Client: A tryptophan sits in a helix at the binding site of my target, a GNAT family acetyltransferase from Limosilactobacillus. How does my minibinder fit around it?

Target: MPIFYPGILATKGGPKMIRKMHPDDLDTIMEIWLVGNLDAHAFIGAQYWRDQLPAVRTAIQAATVYCYLLPNGTIAGFVGLTGDYLAGLFVARQYRQQGIGGQLLTFVQRRSQKLALDAYRQNQRAVSFYQRHGFTISQQDQASVHLIWAAPE

Starting binder: MKKVSEEERKKIEMLIKAFRANPSGKKKDVDKLEKALKENAPEEEIMKLLYKLIGIVMGGNSALAAV

This is the structural model for those sequences.
């Protein structure tokens, strides 16, 4: 049975859940990825993100991806992992500021002994978000910081 | 783990192809990863190179300020 709400009745306001991505979700996931980067990275040109679409599609297909579903079945966000590396965490624009990002991150933290990721230094909001969830900066260069986290014993 | 498995190797080769198709791609970084893979470098070295590329291409961890 799913991790969250066994026996849930099929209604308009059905249960929220986190599940693995299905192949049919890919186009939706790609749109959330693109809009998220366009919104968050005004300091990087929009064409850069559009140019990454083919590579990102391949990376998502090769990754472990968990989707956050609203009661009506809409995908509101996702998190992608390659091994212990957190490749991305995104929430669709209209569903932000509702704790969905934190729920996705906590979900993968509970299933992991350690995680690592890289973020742009100039995006202090993203860095602060991960730090509030127990990540610490281990290395950095001109453009990016490397953040790490380990499960408590 | 000293070396990547054959299954992992196939996945990384697929990603290298995808990264090379990107007009704004990181040619030097992709070349370095491909060389390490062809030379059967230690798993740790290969994964470090791969993860950095994925992080740059995905941008997603920097997009979390919008969550």
């Amino acid at each position: 049975m799913p991790i969250f709400y066994p026996g849930i009745l099929a209604t308009k306001g059905g249960p929220k859940m986190i599940r693995k991505m299905h192949p049919d979700d890919l186009d939706t996931i790609m749109e959330i990825w693109l809009v998220g980067n366009l919104d968050a990275h005004a300091f990087i040109g929009a064409q850069y993100w559009r140019d990454q679409l083919p590579a990102v599609r391949t990376a998502i297909q090769a990754a472990t991806v968990y989707c956050y579903l609203l009661p009506n079945g809409t995908i509101a966000g996702f998190v992608g992992l390659t091994g212990d590396y957190l490749a991305g965490l995104f929430v669709a624009r209209q569903y932000r500021q509702q704790g969905i990002g934190g729920q996705l991150l906590t979900f993968v933290q509970r299933r992991s002994q350690k995680l690592a990721l890289d973020a742009y230094r100039q995006n202090q909001r993203a860095v602060s978000f991960y730090q509030r969830h127990g990540f610490t900066i281990s290395q950095q260069d001109q453009a990016s910081v490397h953040l790490i986290w380990a499960a408590p014993e | 783990m000293k070396k990547v498995s054959e299954e992992e190797r196939k996945k990384i080769e697929m990603l290298i192809k995808a990264f090379r198709a990107n007009p704004s791609g990181k040619k030097k970084d992709v070349d370095k990863l491909e060389k390490a893979l062809k030379e059967n470098a230690p798993e740790e070295e290969i994964m470090k190179l791969l993860y950095k590329l994925i992080g740059i291409v995905m941008g997603g961890n920097s997009a979390l300020a919008a969550v």

Consultant: The structures and binding outcomes here are computational predictions from modelled complexes, not measurements. That tryptophan, target W33, meets binder M58 on helix 3. The binder's helix 1 lies against target A55, T58 and A59, while its final loop reaches target H41, D118 and Y130. Every substitution is in the binder, and each mutant is compared with the reference, the best design so far.

Client: Might the mutant with N to Y at position 61 be expected to bind more poorly?

Consultant: Yes, poorer binding is expected. Binder N61 hydrogen-bonds to target Y130 and the backbone of L86 and D118. The mutant cannot be placed reliably, but a tyrosine ring is plausibly too large for that niche.

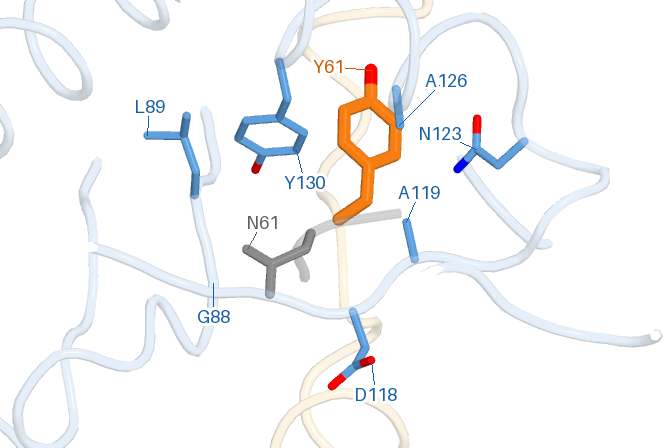
N to Y at position 61, with the old side chain gray, the new one orange, and target residues including D118 and Y130 blue. In every panel, a dashed line is a polar contact in that particular model; some don't hold up in repeat predictions, and the text doesn't count them.

Client: Is S to E at position 62 harmful or helpful?

Consultant: Very harmful, the prediction says. Binder S62 only grazes target A40, H41, N123 and A126. No dependable arrangement emerges with glutamate, which may lack room for its length and charge.

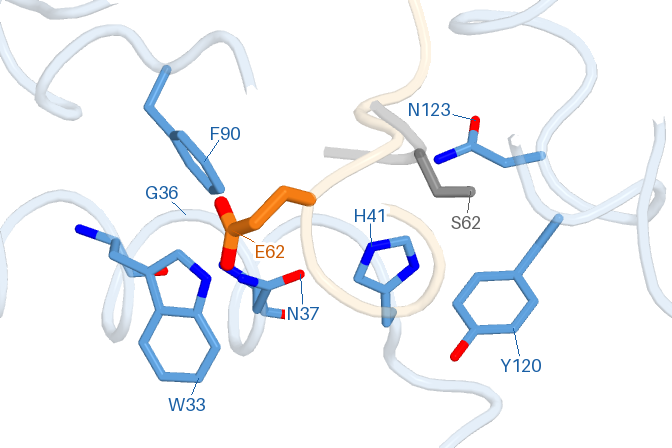
S to E at position 62, overlaid on the reference pose near target N37, H41 and N123.

Client: State whether M to L at position 58 is favourable or unfavourable for binding.

Consultant: Strongly unfavourable, as modelled. Binder M58 rests against target W33, V56 and A87, with backbone hydrogen bonds to W33 and N37. The mutant's placement is uncertain. Leucine is also hydrophobic, so methionine's longer, unbranched shape probably matters.

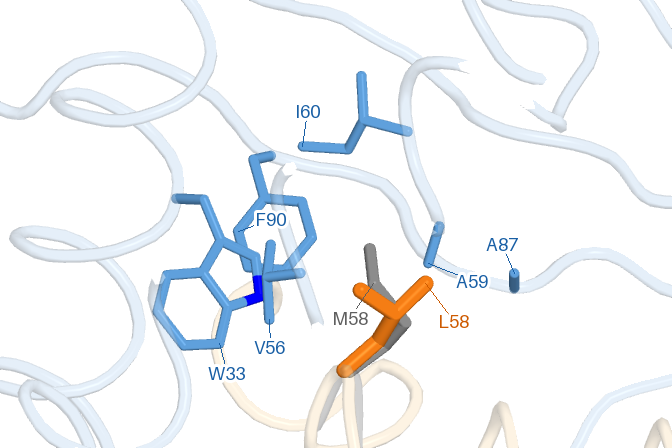
M to L at position 58, beside target W33, V56 and A87.

Client: Does N to G at position 61 retain, exceed or fall short of the reference's binding?

Consultant: It is predicted to retain it. Glycine gives up the side-chain contacts, but its backbone bonds to target D118 and Y130, which may compensate. Binder V67 loses its backbone bond to target Q97. A tie leaves the reference unchanged.

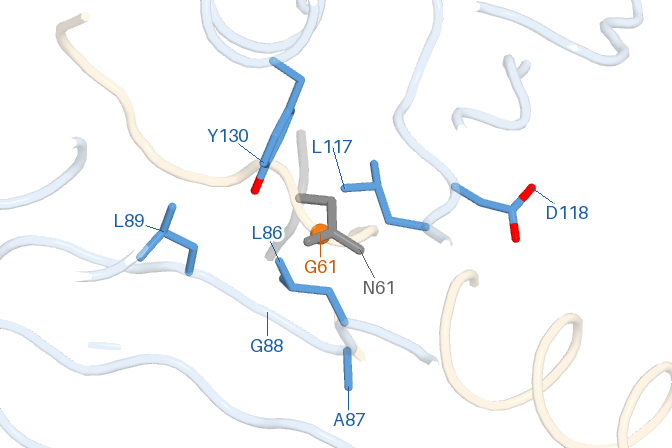
N to G at position 61, near target L117, D118 and Y130.

Client: True or false: combining G to Y at position 59, N to E at position 61 and A to Q at position 65 would outperform the reference.

Consultant: False, it is expected to underperform badly. In the reference, the backbone of binder G59 bonds to target H41, binder N61 fills its niche, and A65 has no lasting contact. The mutant has no trustworthy fit. Crowding in the loop is plausible, but no single substitution can be blamed.

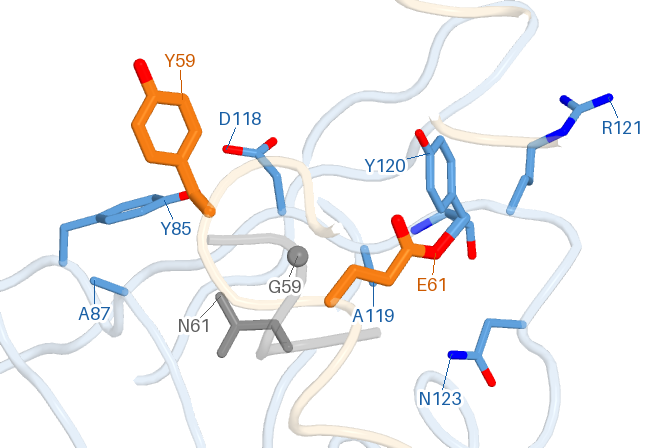
N to E at position 61 and G to Y at position 59, near target Y85, D118 and Y120.

Client: Are L to S at position 15, M to V at position 58 and N to D at position 61 together likely to hurt the interaction?

Consultant: Yes, they are predicted to hurt it, and the binder sits differently. Position 15 trades packing against target T58 and A59 for a hydrogen bond to Q52. Binder V58 meets target G36 and F90 instead of W33, and binder D61 moves to the target loop around Q98. With so much rearranged, the effects cannot be separated.

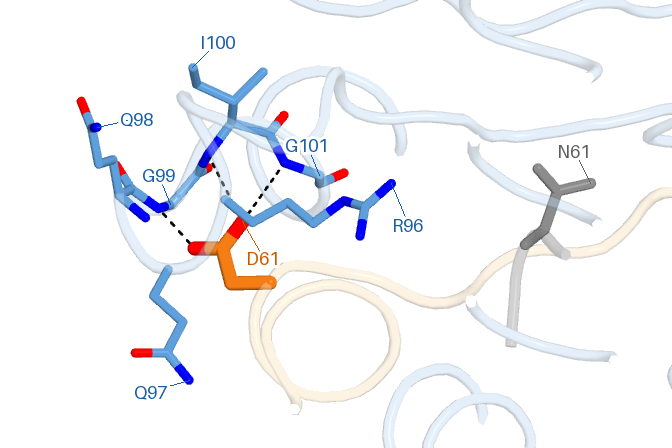
N to D at position 61, with the old binder overlaid on the new pose near target Q97, Q98 and G99.

Client: Might I to Q at position 56 be expected to weaken binding?

Consultant: No, better binding is predicted, and this mutant becomes the reference. Binder I56, on helix 3, only brushes target Y48, whereas Q56 makes a backbone hydrogen bond to it. Binder N61 loses its bond to target Y130. Since the new bond uses the backbone, glutamine's contribution may be indirect.

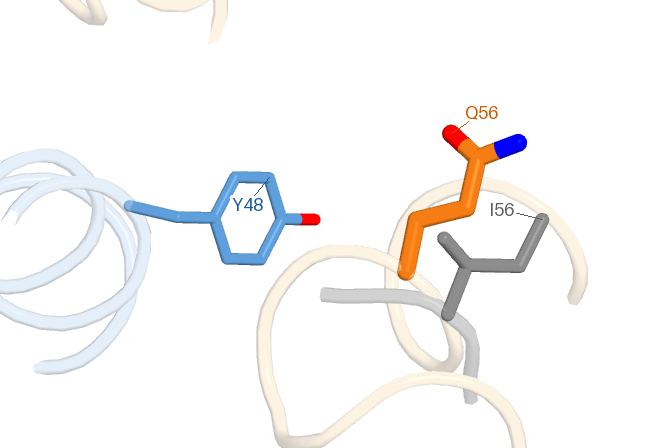
I to Q at position 56, beside target Y48.

Client: Is L to G at position 15 harmful or helpful?

Consultant: Very harmful, by prediction. Binder L15 lies against target T58 and A59, and the mutant finds no convincing placement. Glycine removes that hydrophobic contact and may also loosen helix 1.

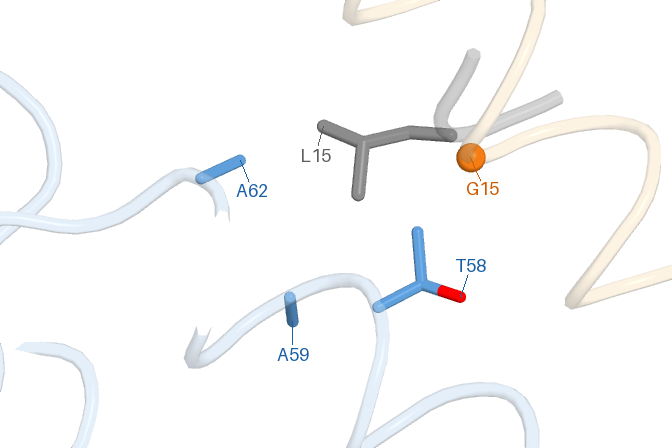
L to G at position 15, facing target T58, A59 and A62.

Client: State whether G to Y at position 59, G to L at position 60 and S to I at position 62 are jointly favourable or unfavourable.

Consultant: Strongly unfavourable, as computed. Binder G59 bonds to target H41, while binder G60 and S62 skim target Y120 and A119 respectively. The mutant's arrangement is unresolved. This stretch probably needs small, flexible residues, though the individual effects remain unknown.

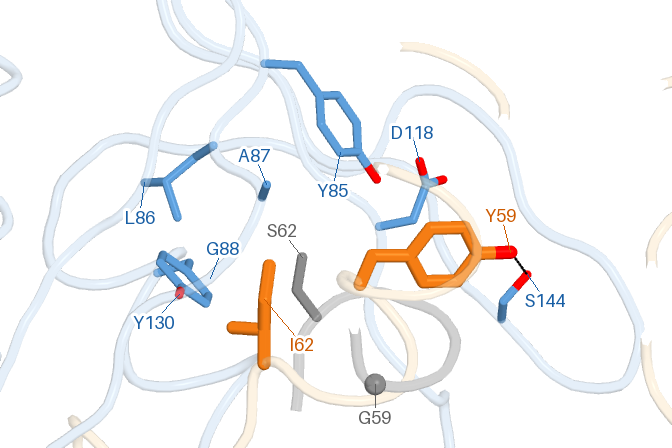
S to I at position 62 and G to Y at position 59, near target Y85, D118 and Y130.

Client: Determine whether G to K at position 55 retains, exceeds or falls short of the reference's binding.

Consultant: It is predicted to exceed it, so K55 joins Q56 on helix 3 of the reference. Glycine hardly reaches target Y85, whereas lysine forms a salt bridge with target D118 and a hydrogen bond to S144. A long, positive side chain seems well suited to that acidic spot. Binder N61 also regains its bond to target Y130, while binder I54 loses its packing against target T82.

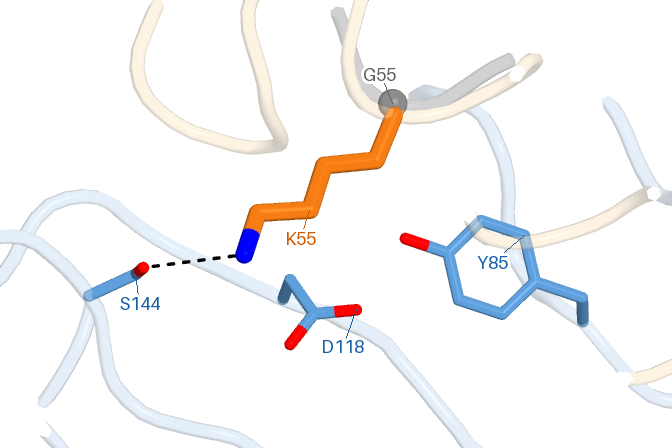
G to K at position 55, with target Y85, D118 and S144.

Client: True or false: L to M at position 50, N to D at position 61 and V to N at position 67 would together outperform the reference.

Consultant: False, weaker binding is predicted. Positions 50 and 67 make only glancing contact before and after. Binder D61 touches target Y130 but lacks asparagine's hydrogen bonds, and binder K55 loses its salt bridge. Aspartate's side chain cannot donate hydrogen bonds and may repel target D118, although this mutant does not isolate it.

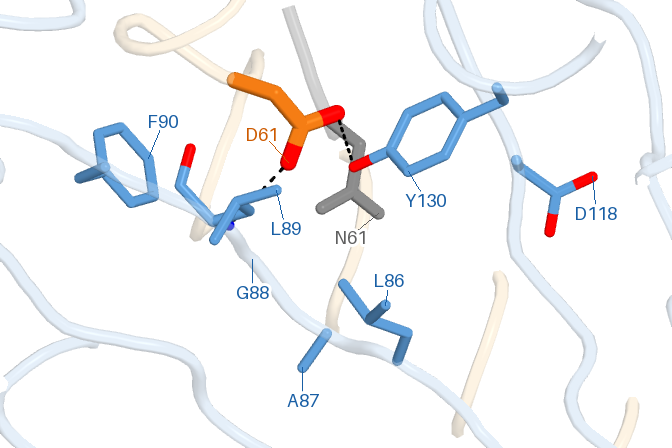
N to D at position 61, near target L86, D118 and Y130.

Client: Is G to W at position 59 likely to hurt the interaction?

Consultant: Yes, severe harm is expected. Binder G59, just past helix 3, bonds through its backbone to target H41. The mutant cannot be positioned with confidence. Tryptophan may be too bulky, or may disfavour the turn that glycine allows.

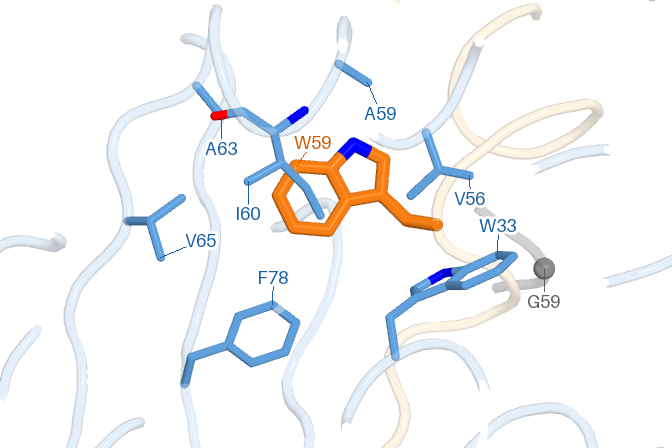
G to W at position 59, overlaid on the reference pose near target W33, V56 and I60.

Client: With K55 and Q56 present, might N to G at position 61 bind more poorly?

Consultant: No, predicted binding is similar, and the reference stays. Backbone bonds to target D118 and Y130 again appear to stand in for asparagine's wider network, though binder G59 loses its bond to target H41.

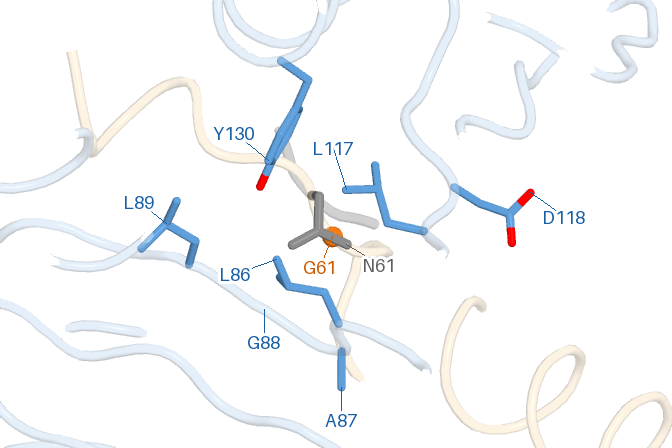
N to G at position 61, with target L86, D118 and Y130.

Client: Is G to V at position 25 harmful or helpful?

Consultant: Neither, according to the prediction. This loop position has no steady target contact with either residue. Elsewhere, binder M47 and I54 replace Y51 against target T82, and backbone bonds to target W33 and H41 disappear, with no evident net effect.

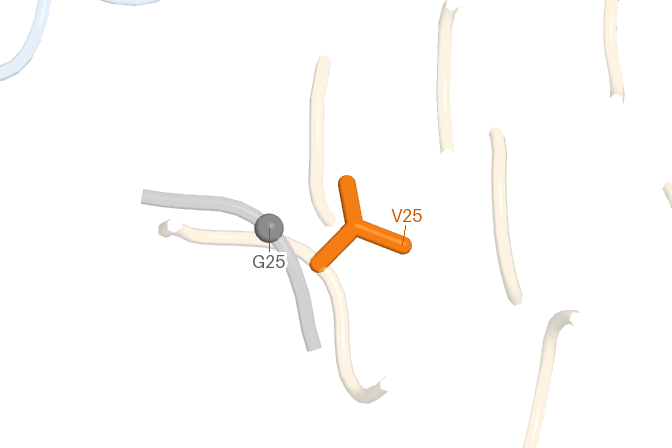
G to V at position 25, with no target residue close enough to draw.

Client: State whether combining G to V at position 25, Q to I at position 56 and N to G at position 61 is favourable or unfavourable.

Consultant: Favourable, as modelled, and all three enter the reference. Binder V25 still makes no steady contact, binder I56 forms a backbone bond to target Y48 where Q56 only brushes it, and binder G61 bonds to target D118 and Y130. Binder G59 loses its bond to target H41. The substitutions at 25 and 61 are each neutral alone, and the one at 56 reverses an earlier gain, so the contacts do not fully explain the benefit.

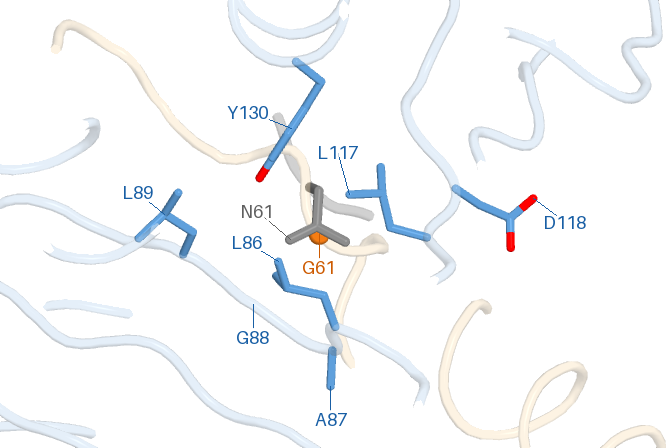
N to G at position 61, beside target G88, D118 and Y130.

Client: Does A to Q at position 66 retain, exceed or fall short of the reference's binding?

Consultant: It is expected to retain it. Binder A66 rests against target Q97, while glutamine only skims target R96, Q97 and R125. That packing apparently contributes little.

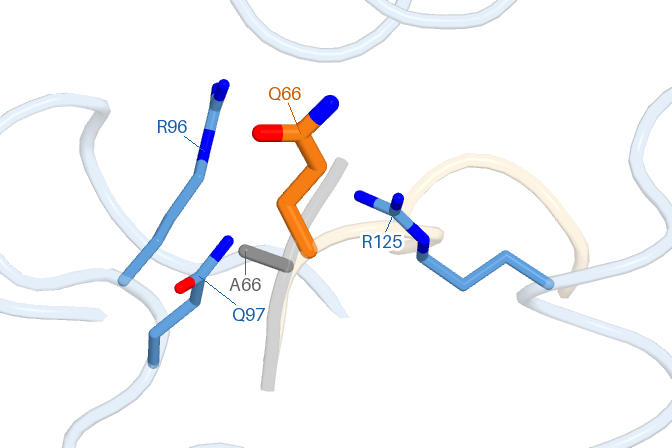
A to Q at position 66, near target R96, Q97 and R125.

Client: True or false: A to L at position 66 would outperform the reference.

Consultant: False, a tie is predicted. Leucine gives up the contact with target Q97 and merely grazes V91, R96 and R125, so its extra hydrophobic surface seems to find no pocket.

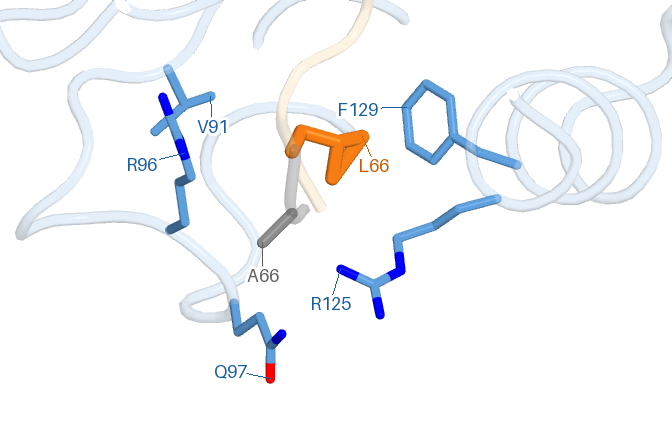
A to L at position 66, near target V91, R96 and R125.

Client: Is L to E at position 64 likely to hurt the interaction?

Consultant: No, the modelled interaction stays about as strong. Leucine lightly touches target L89, V91 and N123, whereas glutamate settles against target A40. The binder gains packing with target A87 and R125 but loses backbone bonds to W33 and Y130, changes that may cancel.

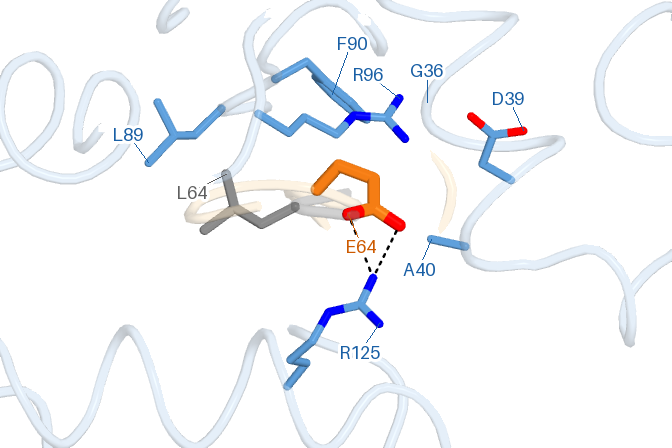
L to E at position 64, near target A40, L89 and R125.

Client: Might G to Y at position 59, on its own, be expected to bind more poorly?

Consultant: Yes, poorer binding is expected. Glycine sits loosely by target N37, H41, W49 and Y120, and tyrosine only brushes W49. Binder K55 loses its bond to target S144, and binder G61 its bonds to target D118 and Y130, suggesting that the ring displaces the loop.

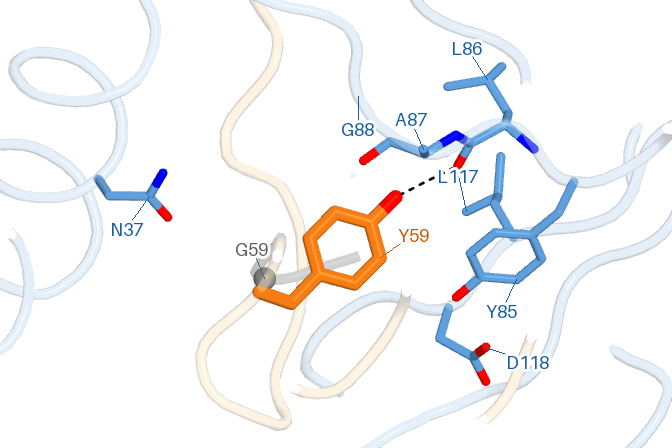
G to Y at position 59, near target N37, Y85 and D118.

Client: Which design ranks best overall?

Consultant: The reference carrying V25, K55 and G61, with position 56 back at isoleucine. It is predicted to bind far better than the start, with a confidently modelled interface.

Final binder: MKKVSEEERKKIEMLIKAFRANPSVKKKDVDKLEKALKENAPEEEIMKLLYKLIKIVMGGGSALAAV

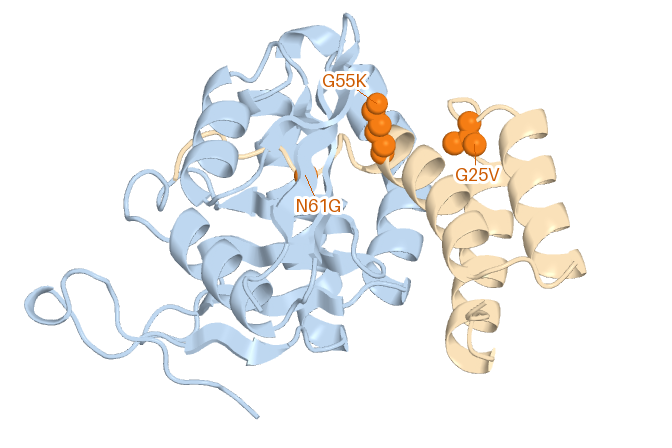
The whole final complex, with the target pale blue, the binder pale orange and side chains that differ from the start as orange spheres.

Client: What does this target want from a binder?

Consultant: The predictions favour hydrophobic anchors on helices 1 and 3: leucine at position 15 against target T58, A59 and A62, and flexible methionine at 58 beside target W33 and V56. Lysine at 55 adds a salt bridge to target D118. Binder Y51 and I54 cover target Y85, though neither is varied here.

In the following loop, the predictions favour glycine at 59, glycine or asparagine at 61 for hydrogen bonds to target D118 and Y130, and small serine at 62 by target H41. Positions 25, 64 and 66 look tolerant, and the preference at 56 seems to depend on context. The predictions argue against stripping the side chain from 15, branching at 58, aromatic rings at 59 or 61, and glutamate at 62. Acidic residues at 61 also look risky, although they appear only alongside other substitutions.